# Shaping a minibinder for aminopyrimidine aminohydrolase

The binder covers a mostly helical surface of aminopyrimidine aminohydrolase from Komagataeibacter, where nonpolar side chains lie among polar and charged ones. This 84-residue minibinder meets it with three strands, a loop and a helix.

Target sequence: MHDWQAERDWPLLTRGLAGRLRQDCMPRWLDFVRHPFVQGMGAGTVSPDAFRNFLIQDYLYLIQYVRACALAVHKADSVAGMRHAAQLLSGILDTELSMHVAYCRGWGIEEADLEGAEESLELLAYSRFILDRAQTGDLLDLLVTMAPCLIGYAEVGARLHADPATRREGNPYWSWIALYGGDEYTALVEDGISRLEQVGAAYGAQMRYPALRREFETSVRLETAFWATARCG

Starting design: GIEETIAAIVRLAKRIHPDITVRIVAHVVGPGGEVYILLVRYREHSFATDAKVKETEEQNLARFRREVRRFWGARYPYLLERLD

A model of the two together, with the target as the first chain:
Amino acid sequence: MHDWQAERDWPLLTRGLAGRLRQDCMPRWLDFVRHPFVQGMGAGTVSPDAFRNFLIQDYLYLIQYVRACALAVHKADSVAGMRHAAQLLSGILDTELSMHVAYCRGWGIEEADLEGAEESLELLAYSRFILDRAQTGDLLDLLVTMAPCLIGYAEVGARLHADPATRREGNPYWSWIALYGGDEYTALVEDGISRLEQVGAAYGAQMRYPALRREFETSVRLETAFWATARCG
Amino acid sequence: GIEETIAAIVRLAKRIHPDITVRIVAHVVGPGGEVYILLVRYREHSFATDAKVKETEEQNLARFRREVRRFWGARYPYLLERLD
Repeated sequence: MHDWQAERDWPLLTRGLAGRLRQDCMPRWLDFVRHPFVQGMGAGTVSPDAFRNFLIQDYLYLIQYVRACALAVHKADSVAGMRHAAQLLSGILDTELSMHVAYCRGWGIEEADLEGAEESLELLAYSRFILDRAQTGDLLDLLVTMAPCLIGYAEVGARLHADPATRREGNPYWSWIALYGGDEYTALVEDGISRLEQVGAAYGAQMRYPALRREFETSVRLETAFWATARCG
Repeated sequence: GIEETIAAIVRLAKRIHPDITVRIVAHVVGPGGEVYILLVRYREHSFATDAKVKETEEQNLARFRREVRRFWGARYPYLLERLD
């Protein structure tokens, strides 16, 4: 019998709306953050081609994530809210995308290769769901739908970083793990969790929780399926 | 080596503006070569670029200048005055 408490606890997500959504998504959340592809990155056993395909598709996903961030600016109900969303948009468009491109260069993937790549079916399904919720729902729907991406990658990084079985020396994927388990990404996630809590309070998260839970869970299922995009190459 | 190149990048960044910071956020050893990913920050905005181990200091500095112009040329045009 697994000790689910030891595997479920992550210090960053113990309270608030984000923590509740994550906890109520168990055990499906573990299918996402403990996926065989994730375990293979820690063990150093994912094929280089699979990882290369994943990097390319993740770039294409980030383009659609930026579009969702632009809708957050549109949907905010105050100047302060618009400014926060614009800062997030700028951070993803400038910092996250440029970091991903720089990382891809270490893998022999040039920016032109990324721009010319074809979207996988897994990417299409996920990005269309996010954009549908971002367009048709309010700001809280948007943030809840986008939260598994932000939170889940930080948890993947943190879990693999803390796991003594993770290979560091001679593991070509260690730099990816270190990046998502590092202080810079953790700070971004803490800000996102705080923002989700604020918007949740303002937009009636408690009254709407069953619907928000279903949206979050759908994004988690799509994230889980997205790992399979690595095998499509 | 690469430590001297990154130090040169930091010096150039400070020459452009003393409030610019440069931090190493990742070290990638992959099929595309060995690179250090650098997070470059000024005020509330940042971008990432790289320092490539196999390139010369001049090549790495030239890339850094292009990236500053690319990301901040429109938002902070005054930074370009000391860029080169």

All structures and shifts in binding described here are computed, and none has been checked by experiment. Each variant is built on, and compared with, the best design so far, called the working design.

## H27D and R75F

Problem: What do H27D in the first strand and R75F in a loop do?

Solution: Predicted binding stays about the same, and neither is kept. Binder residue 27 only grazes target Ser175 either way, while Phe75 loses arginine's marginal contact with target Ser90. Both positions appear peripheral.

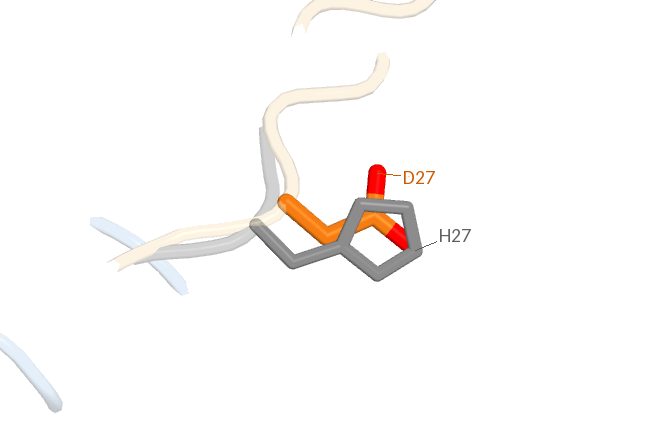
H27D is shown with the old side chain gray and the new one orange; target residues, blue in other close-ups, are too distant to draw. Here and below, any dashes link polar atoms that lie close in one sampled model; some don't hold up in repeat predictions, and the text doesn't count them.

## A26L, F47M and K52I

Problem: How does the binder respond to the strand substitutions A26L, F47M and K52I?

Solution: The trio is predicted to weaken binding greatly and is dropped. Binder Ala26 and Phe47 originally make only glancing contacts, and Lys52 sits near the like-charged target Arg105. The variant cannot be placed reliably, so its contacts offer no explanation.

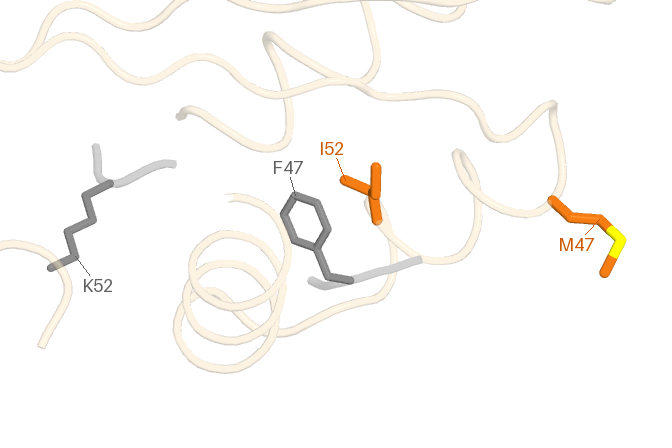
F47M and K52I are shown with the old binder overlaid on the new pose.

## V35G, T49V and D50A

Problem: What follows from V35G in the second strand with T49V and D50A in the third?

Solution: Little changes in predicted binding, so the working design stands. The binder loses Val35's contact with target Gly106 and Asp50's salt bridge to target Arg105. Possibly in compensation, binder Val25 meets target Leu179, and binder Lys52 no longer lies near Arg105.

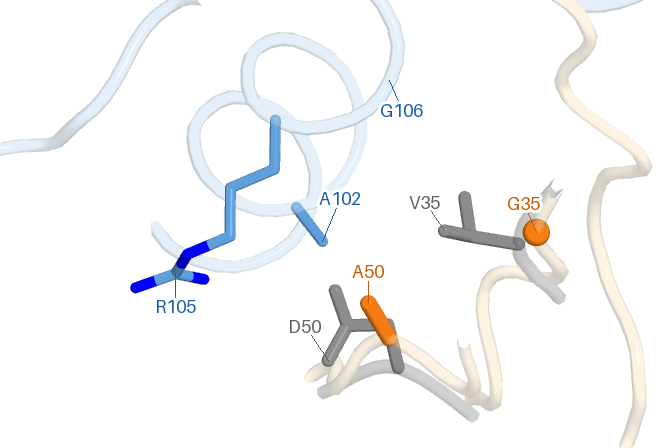
D50A and V35G appear with target Ala102, Arg105 and Gly106.

## A26L, H27Y and R70L

Problem: How do A26L and H27Y fare alongside R70L in the second helix?

Solution: Together they are predicted to weaken binding and are set aside. Binder Leu26 gains packing against target Tyr103, Ser175 and Leu179, Tyr27 stays marginal, and Leu70 forfeits a salt bridge to target Glu111. Extra packing evidently guarantees no improvement.

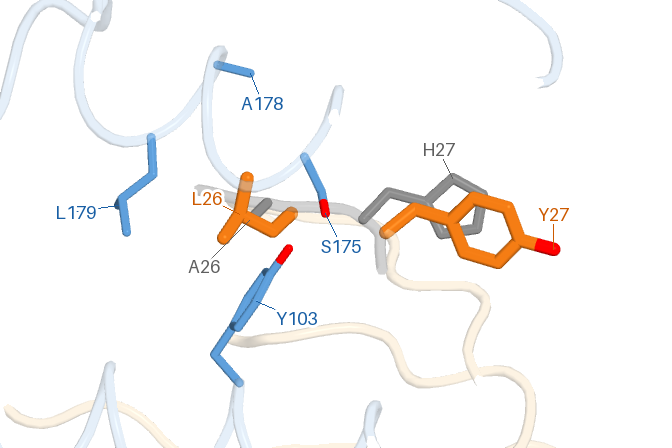
A26L and H27Y appear with target Tyr103, Ser175, Ala178 and Leu179.

## R70M

Problem: What does R70M do alone?

Solution: It leaves predicted binding essentially unchanged, and Arg70 stays. The bridge to target Glu111 disappears while binder Glu67 pairs with target Arg105, suggesting that the original bridge is dispensable or replaceable.

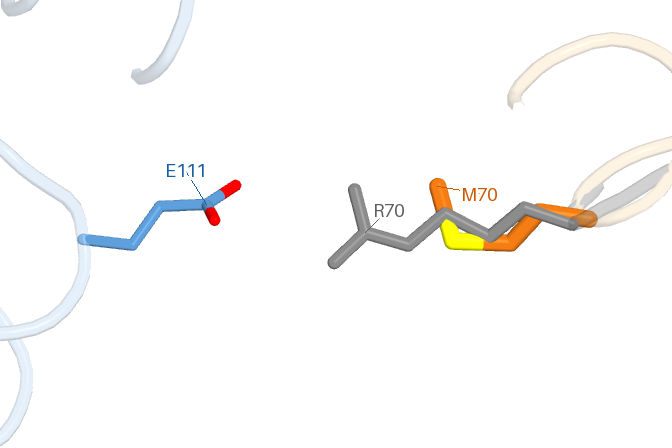
R70M appears with target Glu111.

## A48N

Problem: What happens when A48N puts an amide in the third strand?

Solution: A48N is predicted to strengthen binding and joins the working design. Asparagine keeps alanine's backbone hydrogen bond to target Ser98 and its packing against Ser98 and Met99. It adds a hydrogen bond to the backbone of target Thr95, which may anchor the strand. Elsewhere, binder Gly30 replaces Gly32 as backbone partner of target Gly106, and binder Lys52 pairs with target Glu110.

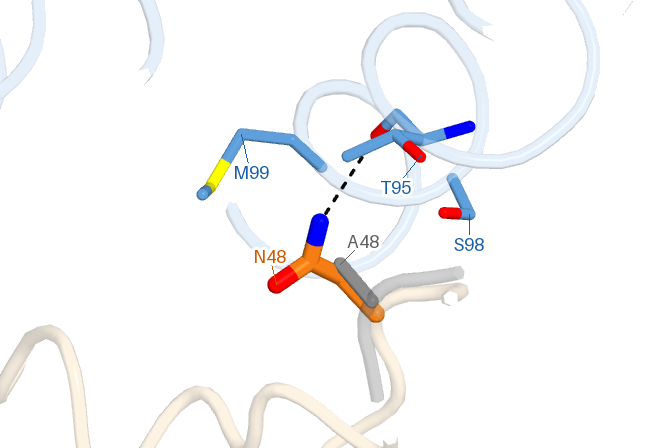
A48N appears with target Thr95, Ser98 and Met99.

## V28W and I37Y

Problem: What comes of the aromatic strand substitutions V28W and I37Y?

Solution: Predicted binding weakens sharply, and both are rejected. Binder Val28 normally rests against target Tyr103 and Gly106, and Ile37 against Ala102 and Tyr103. The large rings may not fit there, though no dependable pose emerges to confirm this.

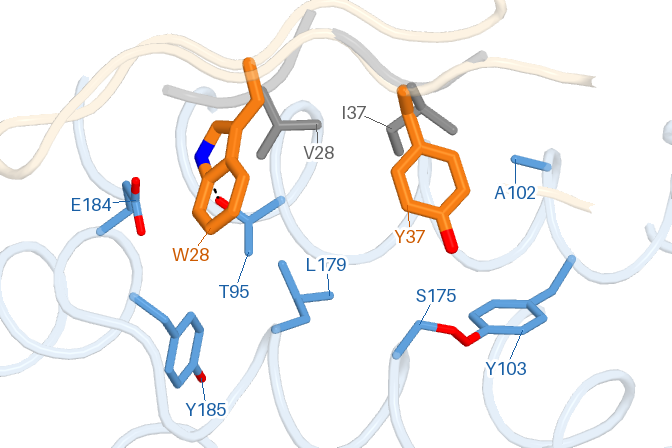
V28W and I37Y appear with target residues including Ala102, Tyr103 and Leu179, the old binder overlaid on the new pose.

## F47N and K52E

Problem: How does the third strand take F47N and K52E?

Solution: The pair is predicted to weaken binding severely and is discarded. Binder Glu52 could repel target Glu110, lysine's former partner, while Phe47, which hardly reaches the target, might support the binder's fold. With the pose uncertain, both ideas remain conjecture.

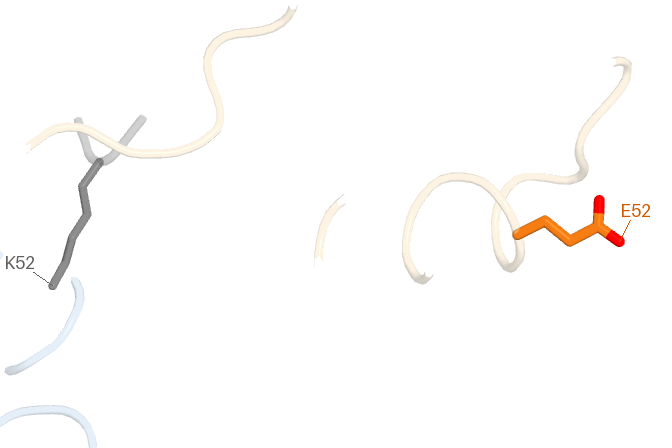
K52E is shown with the old binder overlaid on the new pose.

## P31L and D50A

Problem: What results from pairing the loop substitution P31L with D50A?

Solution: This combination is predicted to strengthen binding, and both carry forward. Binder Leu31, like proline, lies against target Pro48 and Trp107, perhaps fitting these nonpolar rings better. Binder Ala50 still contacts target Ala102 but gives up the bridge to Arg105, which binder Glu67 takes over. Neither substitution can be credited alone.

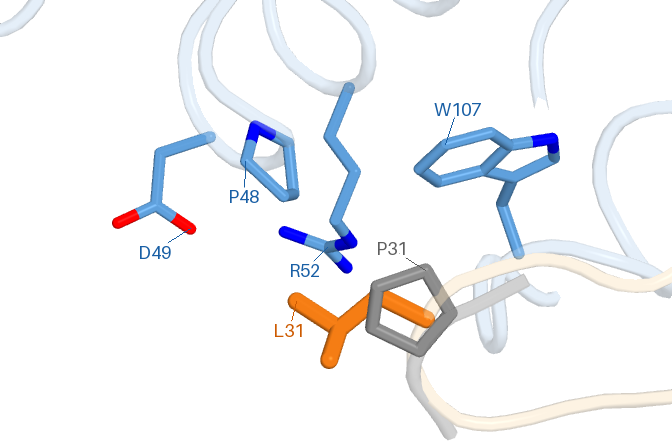
P31L appears with target Pro48, Asp49, Arg52 and Trp107.

## V28M, L39A and K52R

Problem: What is the effect of V28M, L39A and K52R, one in each strand?

Solution: Binding is predicted to weaken greatly, so none is retained. Beforehand, binder Val28 contacts target Tyr103 and Gly106, Leu39 brushes Thr95, and Lys52 pairs with Glu110. Methionine may crowd valine's site, but the variant's placement is too uncertain to tell.

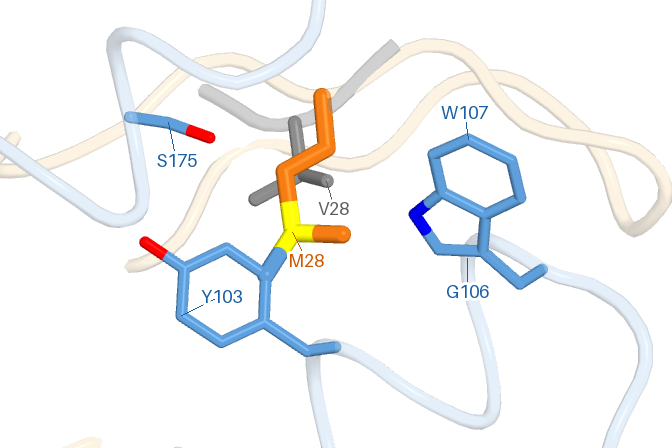
V28M appears with target Tyr103, Gly106, Trp107 and Ser175.

## V35E and R70N

Problem: Where do V35E and R70N lead?

Solution: They are predicted to weaken binding drastically and are dropped. No trustworthy pose results. Since R70M shows that the Glu111 bridge can go, suspicion falls on binder Glu35, which puts a charge where valine lies against target Arg105 and Gly106.

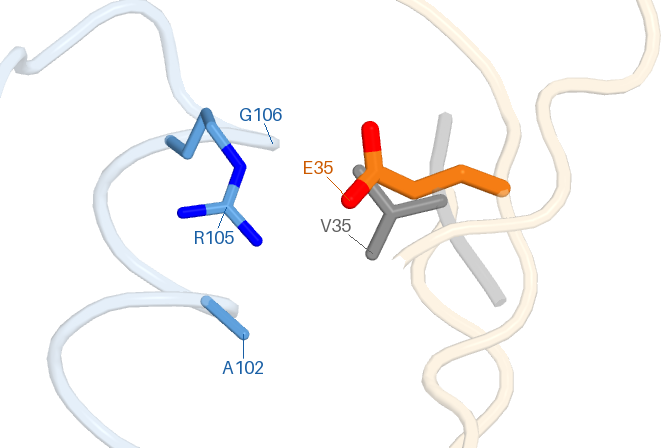
V35E appears with target Ala102, Arg105 and Gly106.

## V28L, G30Q and F71R

Problem: What do V28L and G30Q in the first strand do with F71R in the second helix?

Solution: Predicted binding falls steeply, and the working design stands. The substitutions alter binder Val28 beside target Tyr103, Gly30 bonded to the Gly106 backbone, and Phe71 against Asp94 and Ser98. Without a reliable pose, the cause is unresolved.

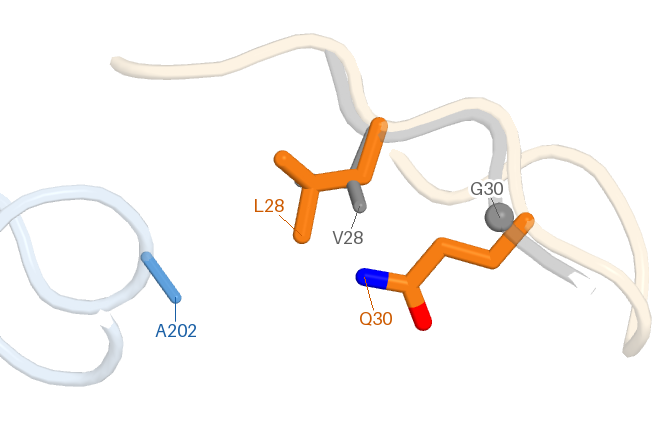
V28L and G30Q appear with target Ala202, the old binder overlaid on the new pose.

## H45T

Problem: How does H45T in the third strand fare?

Solution: It is predicted to weaken binding greatly, so His45 stays. Histidine only skims target Ser90, and threonine makes no lasting contact. The bridge from binder Glu67 to target Arg105 also vanishes, but these contacts hardly explain so large an effect.

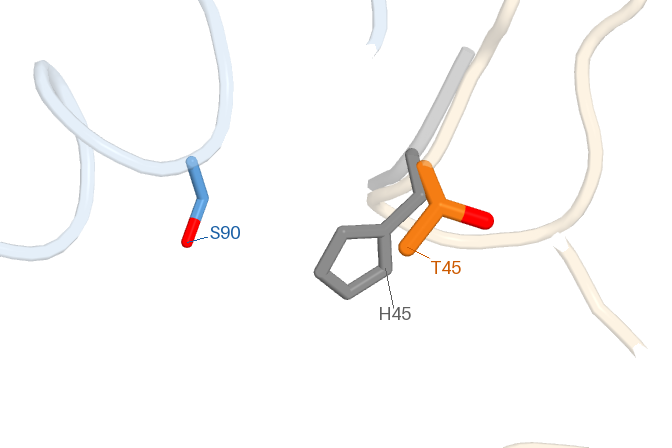
H45T appears with target Ser90.

## S46A

Problem: What happens when S46A removes a hydroxyl from the third strand?

Solution: S46A is predicted to weaken binding and is not kept. Binder Ser46 hydrogen-bonds to target Thr95 through both backbone and side chain. Alanine retains only the backbone bond, so the hydroxyl probably accounts for the difference.

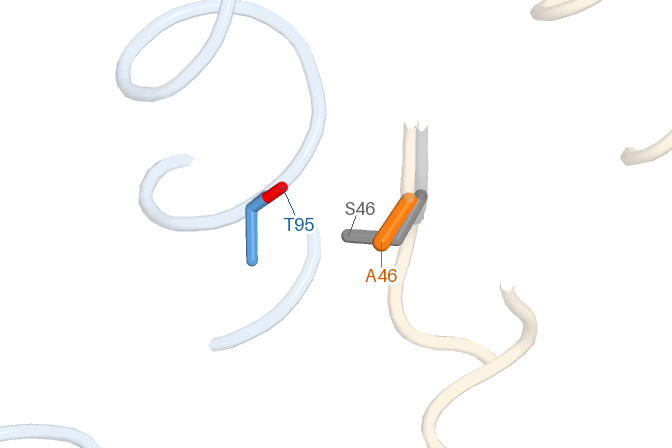
S46A appears with target Thr95.

## A26L, V28N and L31N

Problem: How does A26L combine with the polar substitutions V28N and L31N?

Solution: A large weakening of binding is predicted, and all are rejected. Binder Asn28 gains hydrogen bonds to target Ser175 and the Tyr103 backbone but loses contact with Gly106. Binder Asn31 loses target Pro48, and Leu26 trades Leu179 for Tyr103 and Ser175. The new bonds may not repay the lost packing.

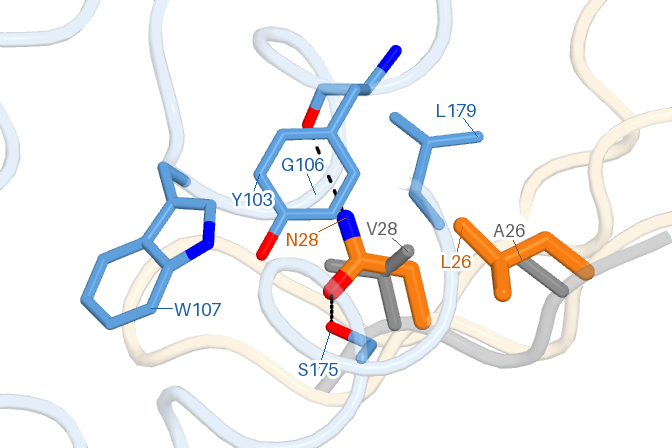
V28N and A26L appear with target Tyr103, Gly106, Trp107, Ser175 and Leu179.

## L31E and N48A

Problem: What does L31E do alongside the reversal N48A?

Solution: Predicted binding holds roughly level, and neither is adopted. Binder Glu31 preserves leucine's contacts with target Pro48 and Trp107. Ala48 loses the hydrogen bond to target Thr95, while binder Val25 gains contact with target Met99. Opposing effects may cancel.

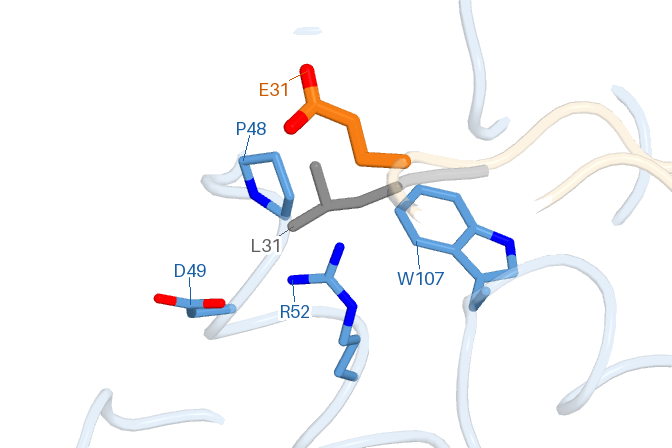
L31E appears with target Pro48, Asp49, Arg52 and Trp107.

## L31E, T49V and K52V

Problem: What does L31E do alongside T49V and K52V?

Solution: The set is predicted to strengthen binding and enters the working design. Binder Glu31 keeps the Pro48 and Trp107 contacts, adding a salt bridge and a backbone hydrogen bond to target Arg52. Binder Val52 loses the Glu110 bridge but still meets target Arg105, and Val49 remains marginal. The new charge pair plausibly helps, although it is absent from the previous variant and no substitution is isolated.

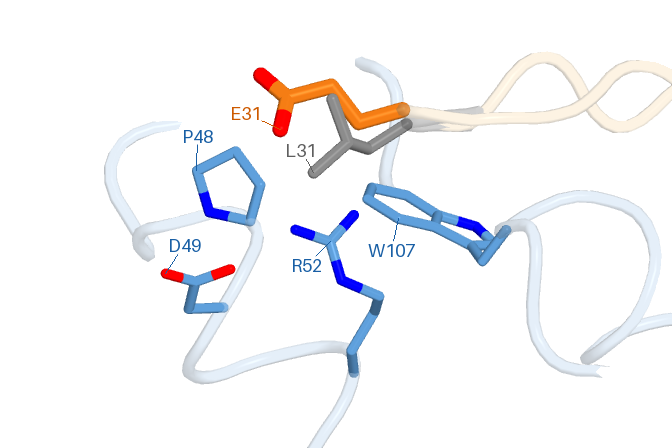
L31E is shown among target Pro48, Asp49, Arg52 and Trp107.

## P31E, A48N, T49V, D50A and K52V together

The best design overall carries these substitutions and is predicted to bind far more strongly than the start.

Final sequence: GIEETIAAIVRLAKRIHPDITVRIVAHVVGEGGEVYILLVRYREHSFNVAAVVKETEEQNLARFRREVRRFWGARYPYLLERLD

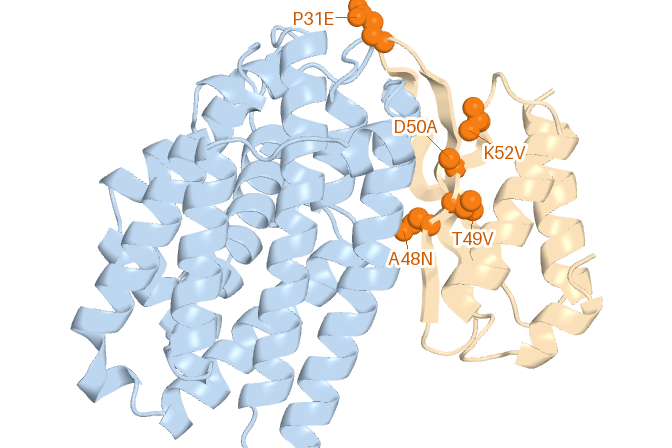
The final complex shows the target in pale blue and the binder in pale orange, with side chains that differ from the start as orange spheres.

## What this target wants

The predictions favor compact nonpolar side chains along the target helix from Met99 to Gly106, supplied by binder Val28, Val35, Ile37 and Ala50, with Gly30 bonding to the backbone. Near target Thr95, they favor short hydrogen-bonding side chains, binder Ser46 and Asn48, each supported by a single substitution. At binder position 31, glutamate appears suitable because it can lie against target Pro48 and Trp107 while reaching Arg52.

The predictions also favor keeping binder His45, despite its slight contact, whereas Arg70's salt bridge seems optional. They disfavor replacing binder Val28, Ile37, Phe47 or Phe71, placing leucine at 26, or putting glutamate at 35, though these cautions all rest on variants with several substitutions.